Client: What surface does this nanobody cover?

Consultant: Mainly two helical stretches and nearby loops on the target, a catechol 2,3-dioxygenase-like lactoylglutathione lyase family enzyme. Every structure and binding outcome here is computed rather than measured.

Client: The target sequence is: MLLGVTLGTNDLAKASAFYNAVLGTINMVQTMAVEGEIGYGVKGGQSCFWVLTPFNQQPASYGNGVQVTFQASNNDEVEAFHQMVLVLGGVDEGAPGYRYRPGYYGAYCRDLDGNKLHVMYQA

The starting nanobody is: QLQLVESGGGLVQAGGSLRLSCTASGFALSMGWFRQGPGKEREFVASIIWITGSTYYADSVKGRFTISRDNAKNTLYLQMNSLKSEDTAVYYCAASDVSIFAETGSEDYVDYWGKGTRVTVSS

Structure prediction before any mutation:
């Protein structure tokens, strides 16, 4: 059982603005904020996605082959998530589309720190 | 801290048209309109997901009302055609930090309210 995922950032203020908007497209909000880190979850729920500046005070980096997958509730949320990432300066890694199996709809992108994100809906 | 200012309300004859505006002081993921008629509970009218332009309508206004946005002016519009006496109400601009407000039309997801603008439809 996985309780959550943490990603690093080199600018928490920019990451906060980015993730507040991006995760809002899939009904996630800031559920906790403390010095140096921010947590997101469903409104009223536990934090399950975290963004922080690294504890060892070295620059944050992304891992090659690492990807975080978010679950959307429909195709519109996949599109809104992906469009919001691009508008806020993220990187396209695969436009919204049907793939893999019937009922899948998903997109790939990167945040401002190069972390790879996948958002998808499975009917 | 998002500020919403409605305008465009007034007196109009049945069968007539009116356009409401709502100017926002900043960005919201979704916006919409509610209305409260005399002696009635406030009810959903229409909504839009800002980034994609996807729109949603209450059954009672479908085909007569059109919600739209102007990105450059940070302004939401409601074009009301074929007005009926039943459309008499105070119309409220609403905004949300989550897109699910627009998808559901639920007040539970509204984060910001305008003061309202009055529309009176005379027979």
């Amino acid at each position: 059982m996985l309780l959550g995922v943490t990603l690093g950032t080199n600018d928490l203020a920019k990451a906060s603005a980015f993730y507040n908007a991006v995760l809002g497209t899939i009904n996630m909000v800031q559920t906790m904020a403390v010095e140096g880190e921010i947590g997101y979850g469903v409104k009223g729920g536990q934090s399950c996605f975290w963004v922080l500046t690294p504890f060892n005070q070295q620059p944050a980096s992304y891992g090659n082959g690492v990807q975080v997958t978010f679950q959307a509730s429909n195709n519109d949320e996949v599109e809104a998530f992906h469009q919001m990432v691009l508008v806020l300066g993220g990187v396209d890694e695969g436009a919204p589309g049907y793939r893999y199996r019937p009922g899948y709809y998903g997109a790939y992108c990167r945040d401002l720190d190069g972390n790879k994100l996948h958002v998808m809906y499975q009917a | 801290q998002l500020q919403l200012v409605e305008s465009g309300g007034g007196l109009v004859q049945a069968g007539g048209s009116l356009r409401l505006s709502c100017t926002a002081s900043g960005f919201a993921l979704s916006m919409g309109w509610f209305r409260q008629g005399p002696g009635k509970e406030r009810e959903f009218v229409a909504s839009i997901i800002w980034i994609t332009g996807s729109t949603y309508y209450a059954d009672s206004v479908k085909g007569r009302f059109t919600i739209s946005r102007d990105n450059a002016k940070n302004t939401l519009y409601l074009q009301m055609n074929s007005l009926k006496s039943e459309d008499t109400a105070v119309y409220y601009c609403a905004a949300s930090d989550v897109s699910i407000f627009a998808e559901t039309g639920s007040e539970d997801y509204v984060d910001y309210w305008g003061k309202g603008t009055r529309v009176t439809v005379s027979s």

Consultant: Numbering is sequential along each chain, not by an antibody scheme. Each variant is made from, and compared with, the best design so far: the parent.

Client: What do the binder replacements I49F and T52N do? Ile49 grazes target Ala80, and Thr52 rests against it.

Consultant: Predicted affinity is far lower, with no reliable binding pose. Either replacement could be responsible.

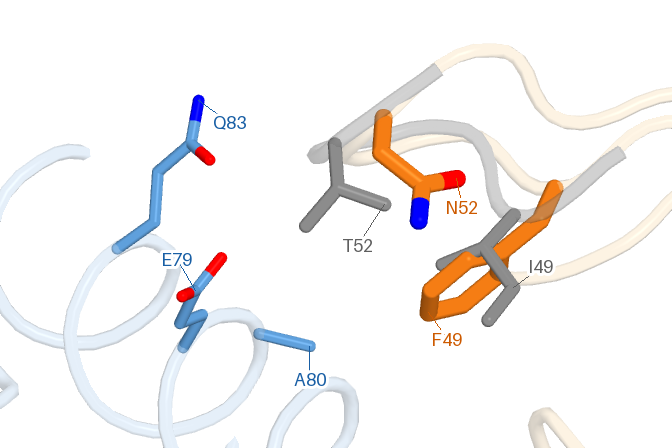
I49F and T52N near target Glu79, Ala80 and Gln83, with old side chains gray, new ones orange and target residues blue. Throughout, dashed lines are the polar contacts of just the one model drawn; the text counts only contacts that most of the models share.

Client: And I51V? Ile51 lies against target Ala80, Gln83, Met84 and Val87.

Consultant: Predicted affinity is about the same, so the parent stays. Valine, one carbon smaller, loses only Val87, suggesting that contact is dispensable.

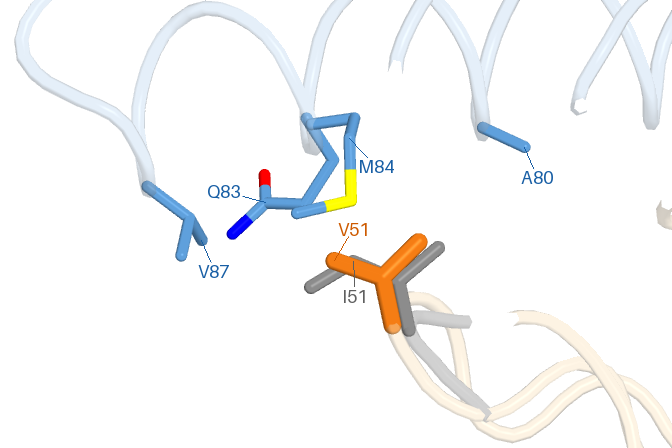
I51V beside target Ala80, Gln83, Met84 and Val87.

Client: What about T52G, removing the side chain that meets target Ala80?

Consultant: Much lower predicted affinity, and no dependable pose. Glycine probably gives up packing against the helix and loosens the binder's loop.

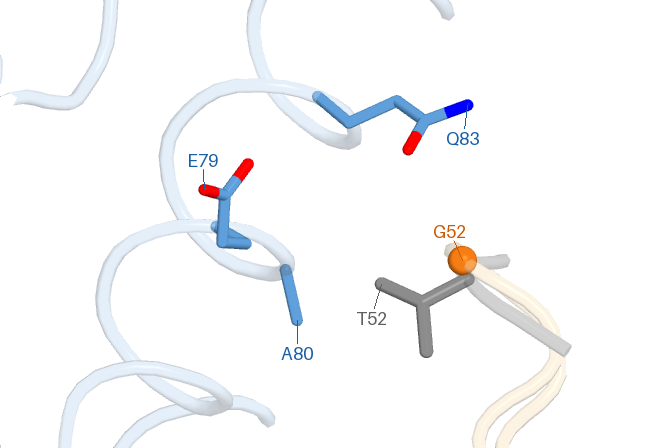
T52G near target Glu79, Ala80 and Gln83.

Client: F27Y with I49V? Phe27 contacts target Met84, while Ile49 skims Ala80.

Consultant: Predicted affinity is essentially unchanged, and neither is kept. Tyr27 still meets Met84, so either ring seems acceptable; Val49 has no lasting contact. Binder Leu29 adds target Thr25, and binder Asp111 pairs with target Lys43, without net benefit.

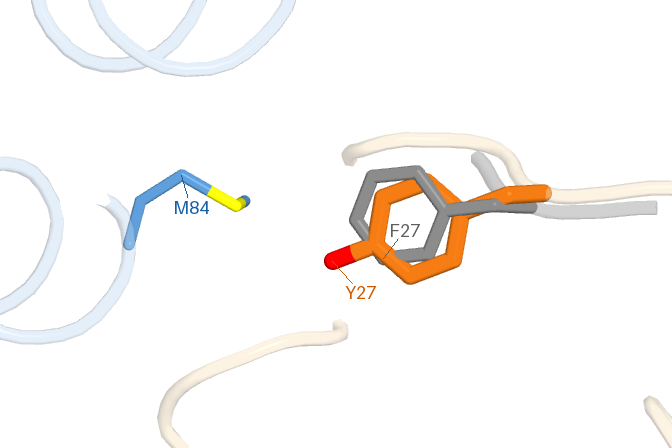
F27Y beside target Met84.

Client: Y109R? Tyr109 only brushes target Asn27.

Consultant: This variant has far lower predicted affinity and no convincing pose. So faint a contact doesn't explain that; perhaps the ring supports the binder's own loop.

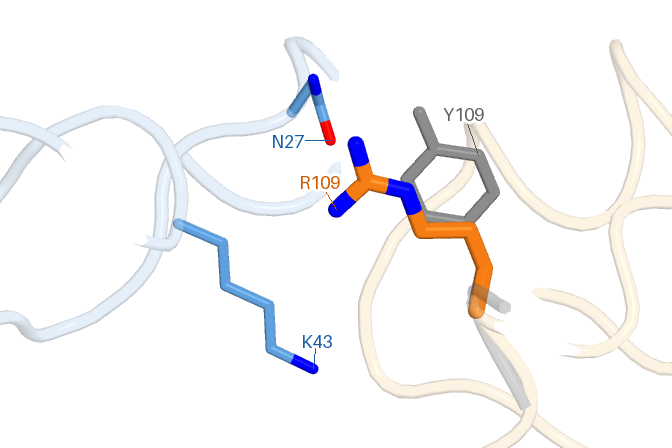
Y109R near target Asn27 and Lys43.

Client: How about S54K? Ser54 hardly reaches target Asp76.

Consultant: Predicted affinity is higher, making this the parent. Lys54 lies against Asp76 and forms a salt bridge with it. Its length and positive charge likely suit that acidic spot.

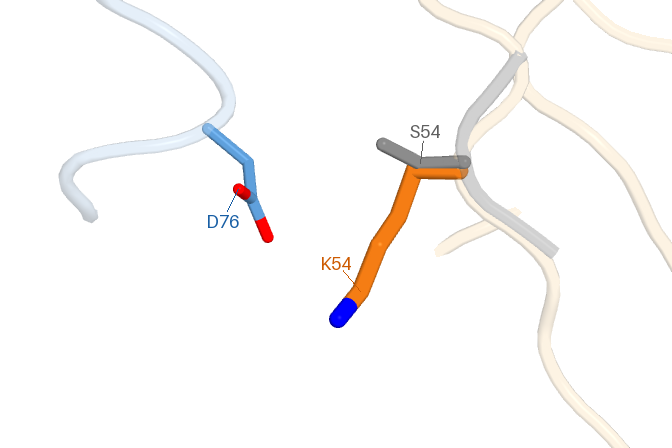
S54K beside target Asp76.

Client: And T52A, at the threonine against target Ala80?

Consultant: Predicted affinity is much lower, and no pose is trustworthy. As with glycine, the likely loss is threonine's branched shape or its hydroxyl.

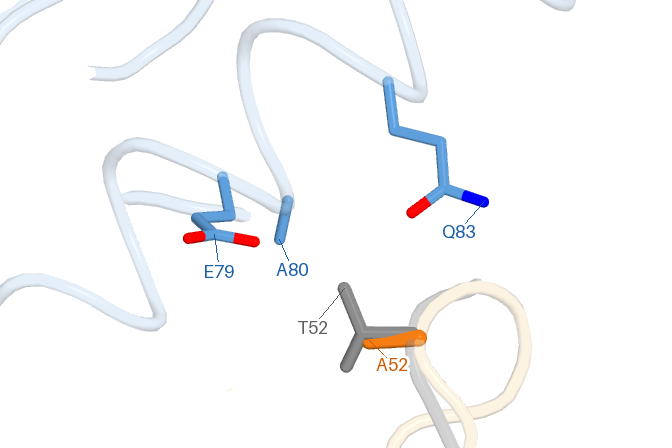
T52A near target Glu79, Ala80 and Gln83.

Client: V98S? Val98 sits on target Gly24.

Consultant: The result is far lower predicted affinity, without a settled pose. Glycine leaves the helix surface open, and nonpolar valine may cover it better than small, polar serine.

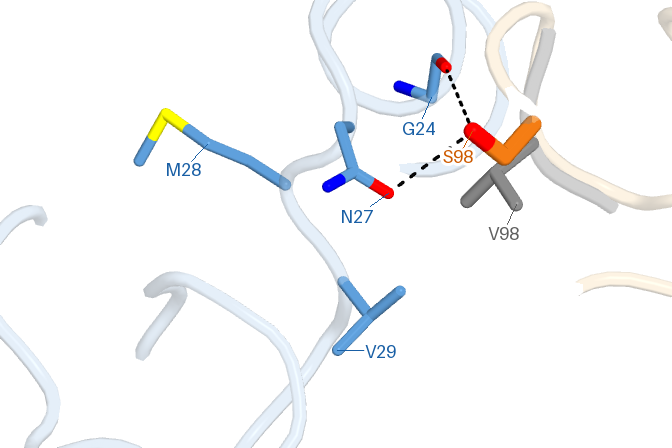
V98S near target Gly24, Asn27, Met28 and Val29.

Client: What of I51V with D108E? Ile51 covers target Ala80, Gln83, Met84 and Val87, its backbone hydrogen-bonding to Gln83. Asp108 grazes target Lys43.

Consultant: Predicted affinity is higher, and both carry forward. Val51 loses only Val87, Glu108 makes no steady contact, and binder Tyr56 regains a hydrogen bond to target Asp76. I51V alone is neutral in an earlier parent, which hints at D108E or the combination, but the contacts give no clear cause.

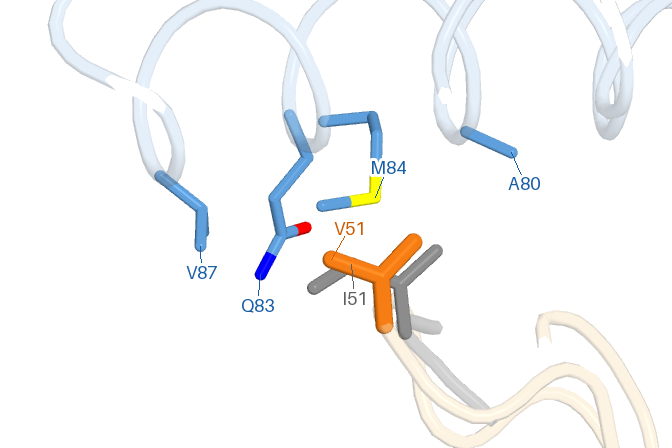
I51V beside target Ala80, Gln83, Met84 and Val87.

Client: L29Q? Leu29 leans on target Ala21 and Gly24.

Consultant: Predicted affinity is lower. Gln29 hydrogen-bonds to the Ala21 backbone and touches target Gly24 and Thr25. Binder Val98 also gains target Asn27, and binder Asp111 bridges to target Lys43. Possibly these gains don't repay confining a long polar side chain.

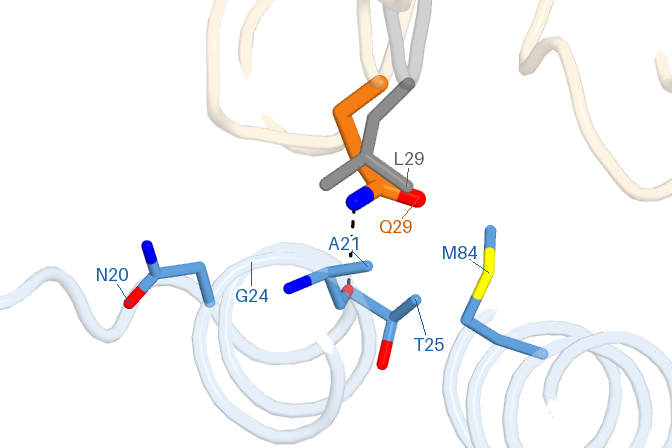
L29Q near target Ala21, Gly24 and Thr25.

Client: Y56N with Y109W? Tyr56 hydrogen-bonds to target Asp76, and Tyr109 skims target Asn27.

Consultant: The pair has lower predicted affinity. Asn56 has no stable contact, although Trp109 reaches target Lys43 and binder Val98 gains Asn27. Losing the Asp76 bond may matter, but the replacements can't be separated.

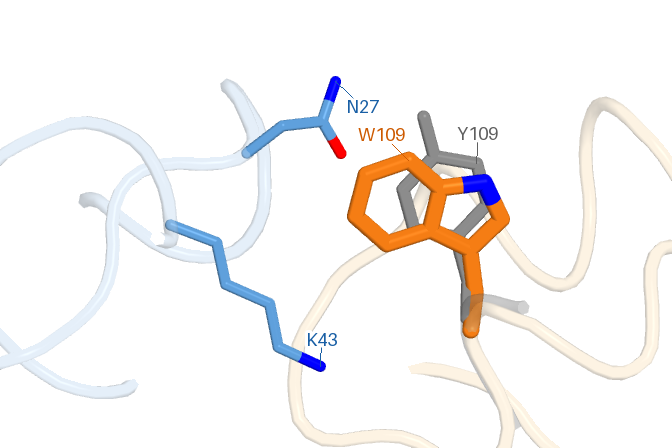
Y109W near target Asn27 and Lys43.

Client: And L29N, at the leucine on target Ala21 and Gly24?

Consultant: Higher predicted affinity makes this the parent. Asn29 keeps only Gly24, while binder Phe27 takes up Ala21. Binder Val98 and Asp111 gain target Asn27 and Lys43 respectively, and binder Tyr56 loses its bond to target Asp76. Given glutamine's result, a shorter side chain may let the neighbours settle better.

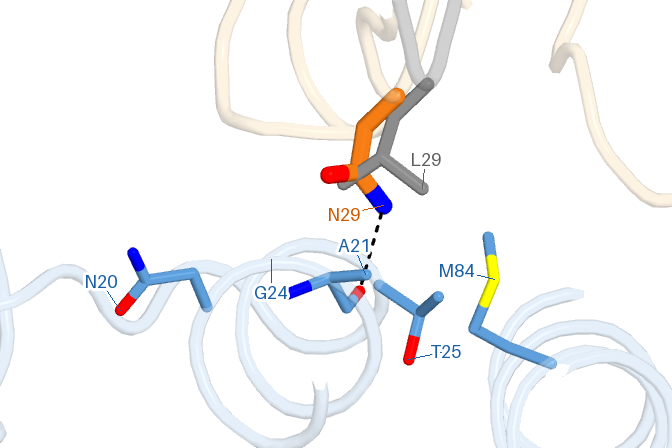
L29N near target Ala21, Gly24 and Thr25.

Client: V98S with S99Q? Val98 touches target Gly24 and Asn27. Ser99 rests on target Thr25 and shares a backbone-to-backbone hydrogen bond with Gly24.

Consultant: Predicted affinity is far lower. Gln99 keeps serine's contacts, and its backbone and that of binder Ile100 gain bonds to Asn27, but Ser98 loses Gly24. V98S is damaging alone, so it is the likelier cause, though S99Q may contribute.

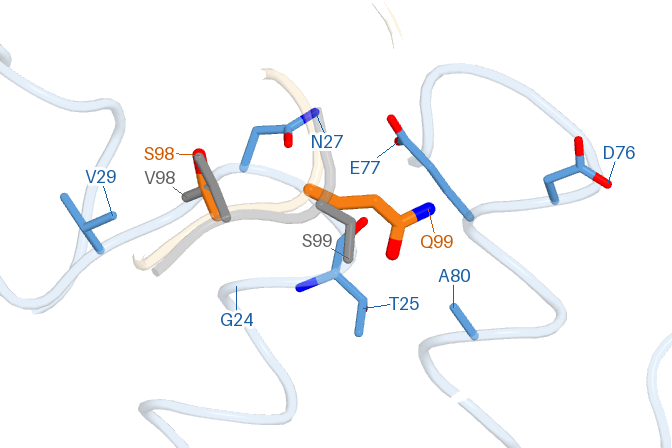
V98S and S99Q near target Gly24, Thr25 and Asn27.

Client: N29V with I100L? Asn29 contacts target Gly24, and Ile100 target Asn27.

Consultant: Together they give higher predicted affinity, and both are kept. Val29 covers target Gly24 and Thr25. Leu100 still meets Asn27 and adds a backbone hydrogen bond to it, as does binder Ser99, which also bonds to the Thr25 backbone. Compact packing and a fuller bond network may both help; neither replacement earns sole credit.

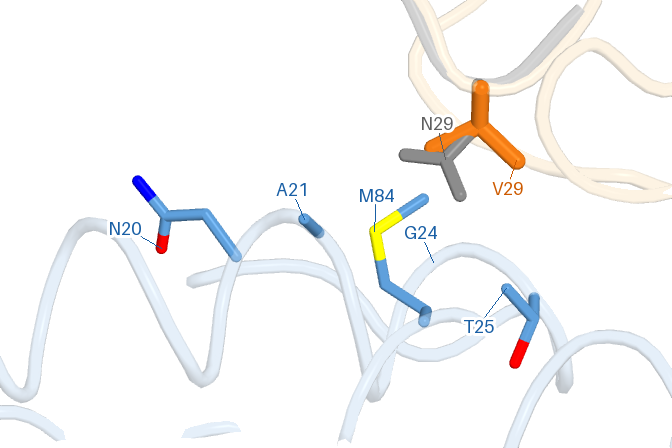
N29V near target Ala21, Gly24 and Thr25.

Client: Y56K with S99R? Tyr56 now just brushes target Asp76, while Ser99 bonds to target Gly24, Thr25 and Asn27.

Consultant: Predicted affinity is much lower, with no credible pose. Arginine may be too bulky for serine's place, but Y56K could also be responsible.

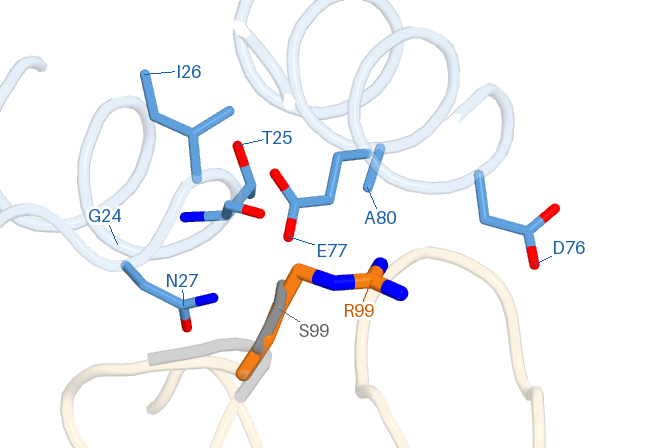
S99R near target Gly24, Thr25 and Asn27.

Client: Which variant ranks best overall?

Consultant: The one carrying L29V, I51V, S54K, I100L and D108E relative to the start. Its predicted affinity is far higher than the start's, and its interface is modelled with confidence.

Its sequence is: QLQLVESGGGLVQAGGSLRLSCTASGFAVSMGWFRQGPGKEREFVASIIWVTGKTYYADSVKGRFTISRDNAKNTLYLQMNSLKSEDTAVYYCAASDVSLFAETGSEEYVDYWGKGTRVTVSS

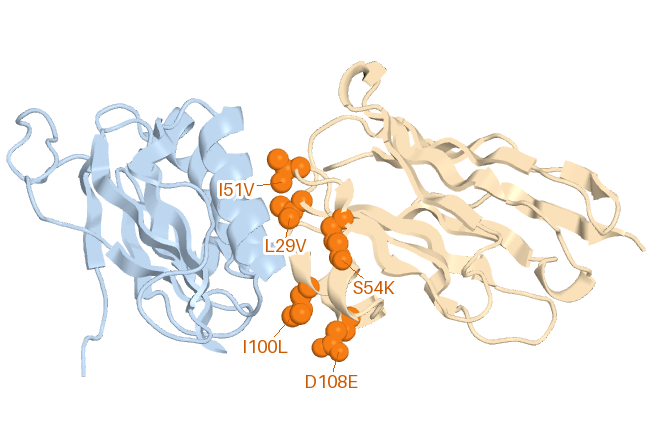
The final complex, target pale blue and binder pale orange, with side chains that differ from the start as orange spheres.

Client: So what does this target want from a binder?

Consultant: Along the target helix from Asp76 to Met84, the predictions favor valine or isoleucine at binder position 51, threonine at 52, and lysine at 54 to pair with Asp76. An aromatic ring at binder position 27 spans target Ala21 and Met84.

Around target Gly24 to Asn27, they favor compact valine or asparagine at binder position 29, valine at 98, serine at 99 and an aliphatic residue such as leucine at 100, with backbones supplying much of the hydrogen bonding. Binder Asp111 pairs with target Lys43, and binder Glu103 bonds to target Asn74 despite the like charge of nearby target Glu77.

In the binder, the predictions disfavor shrinking Thr52, serine at 98, glutamine at 29 and arginine at 109. Enlarging Ser99 or replacing Tyr56 also looks risky, though that evidence comes only from paired replacements.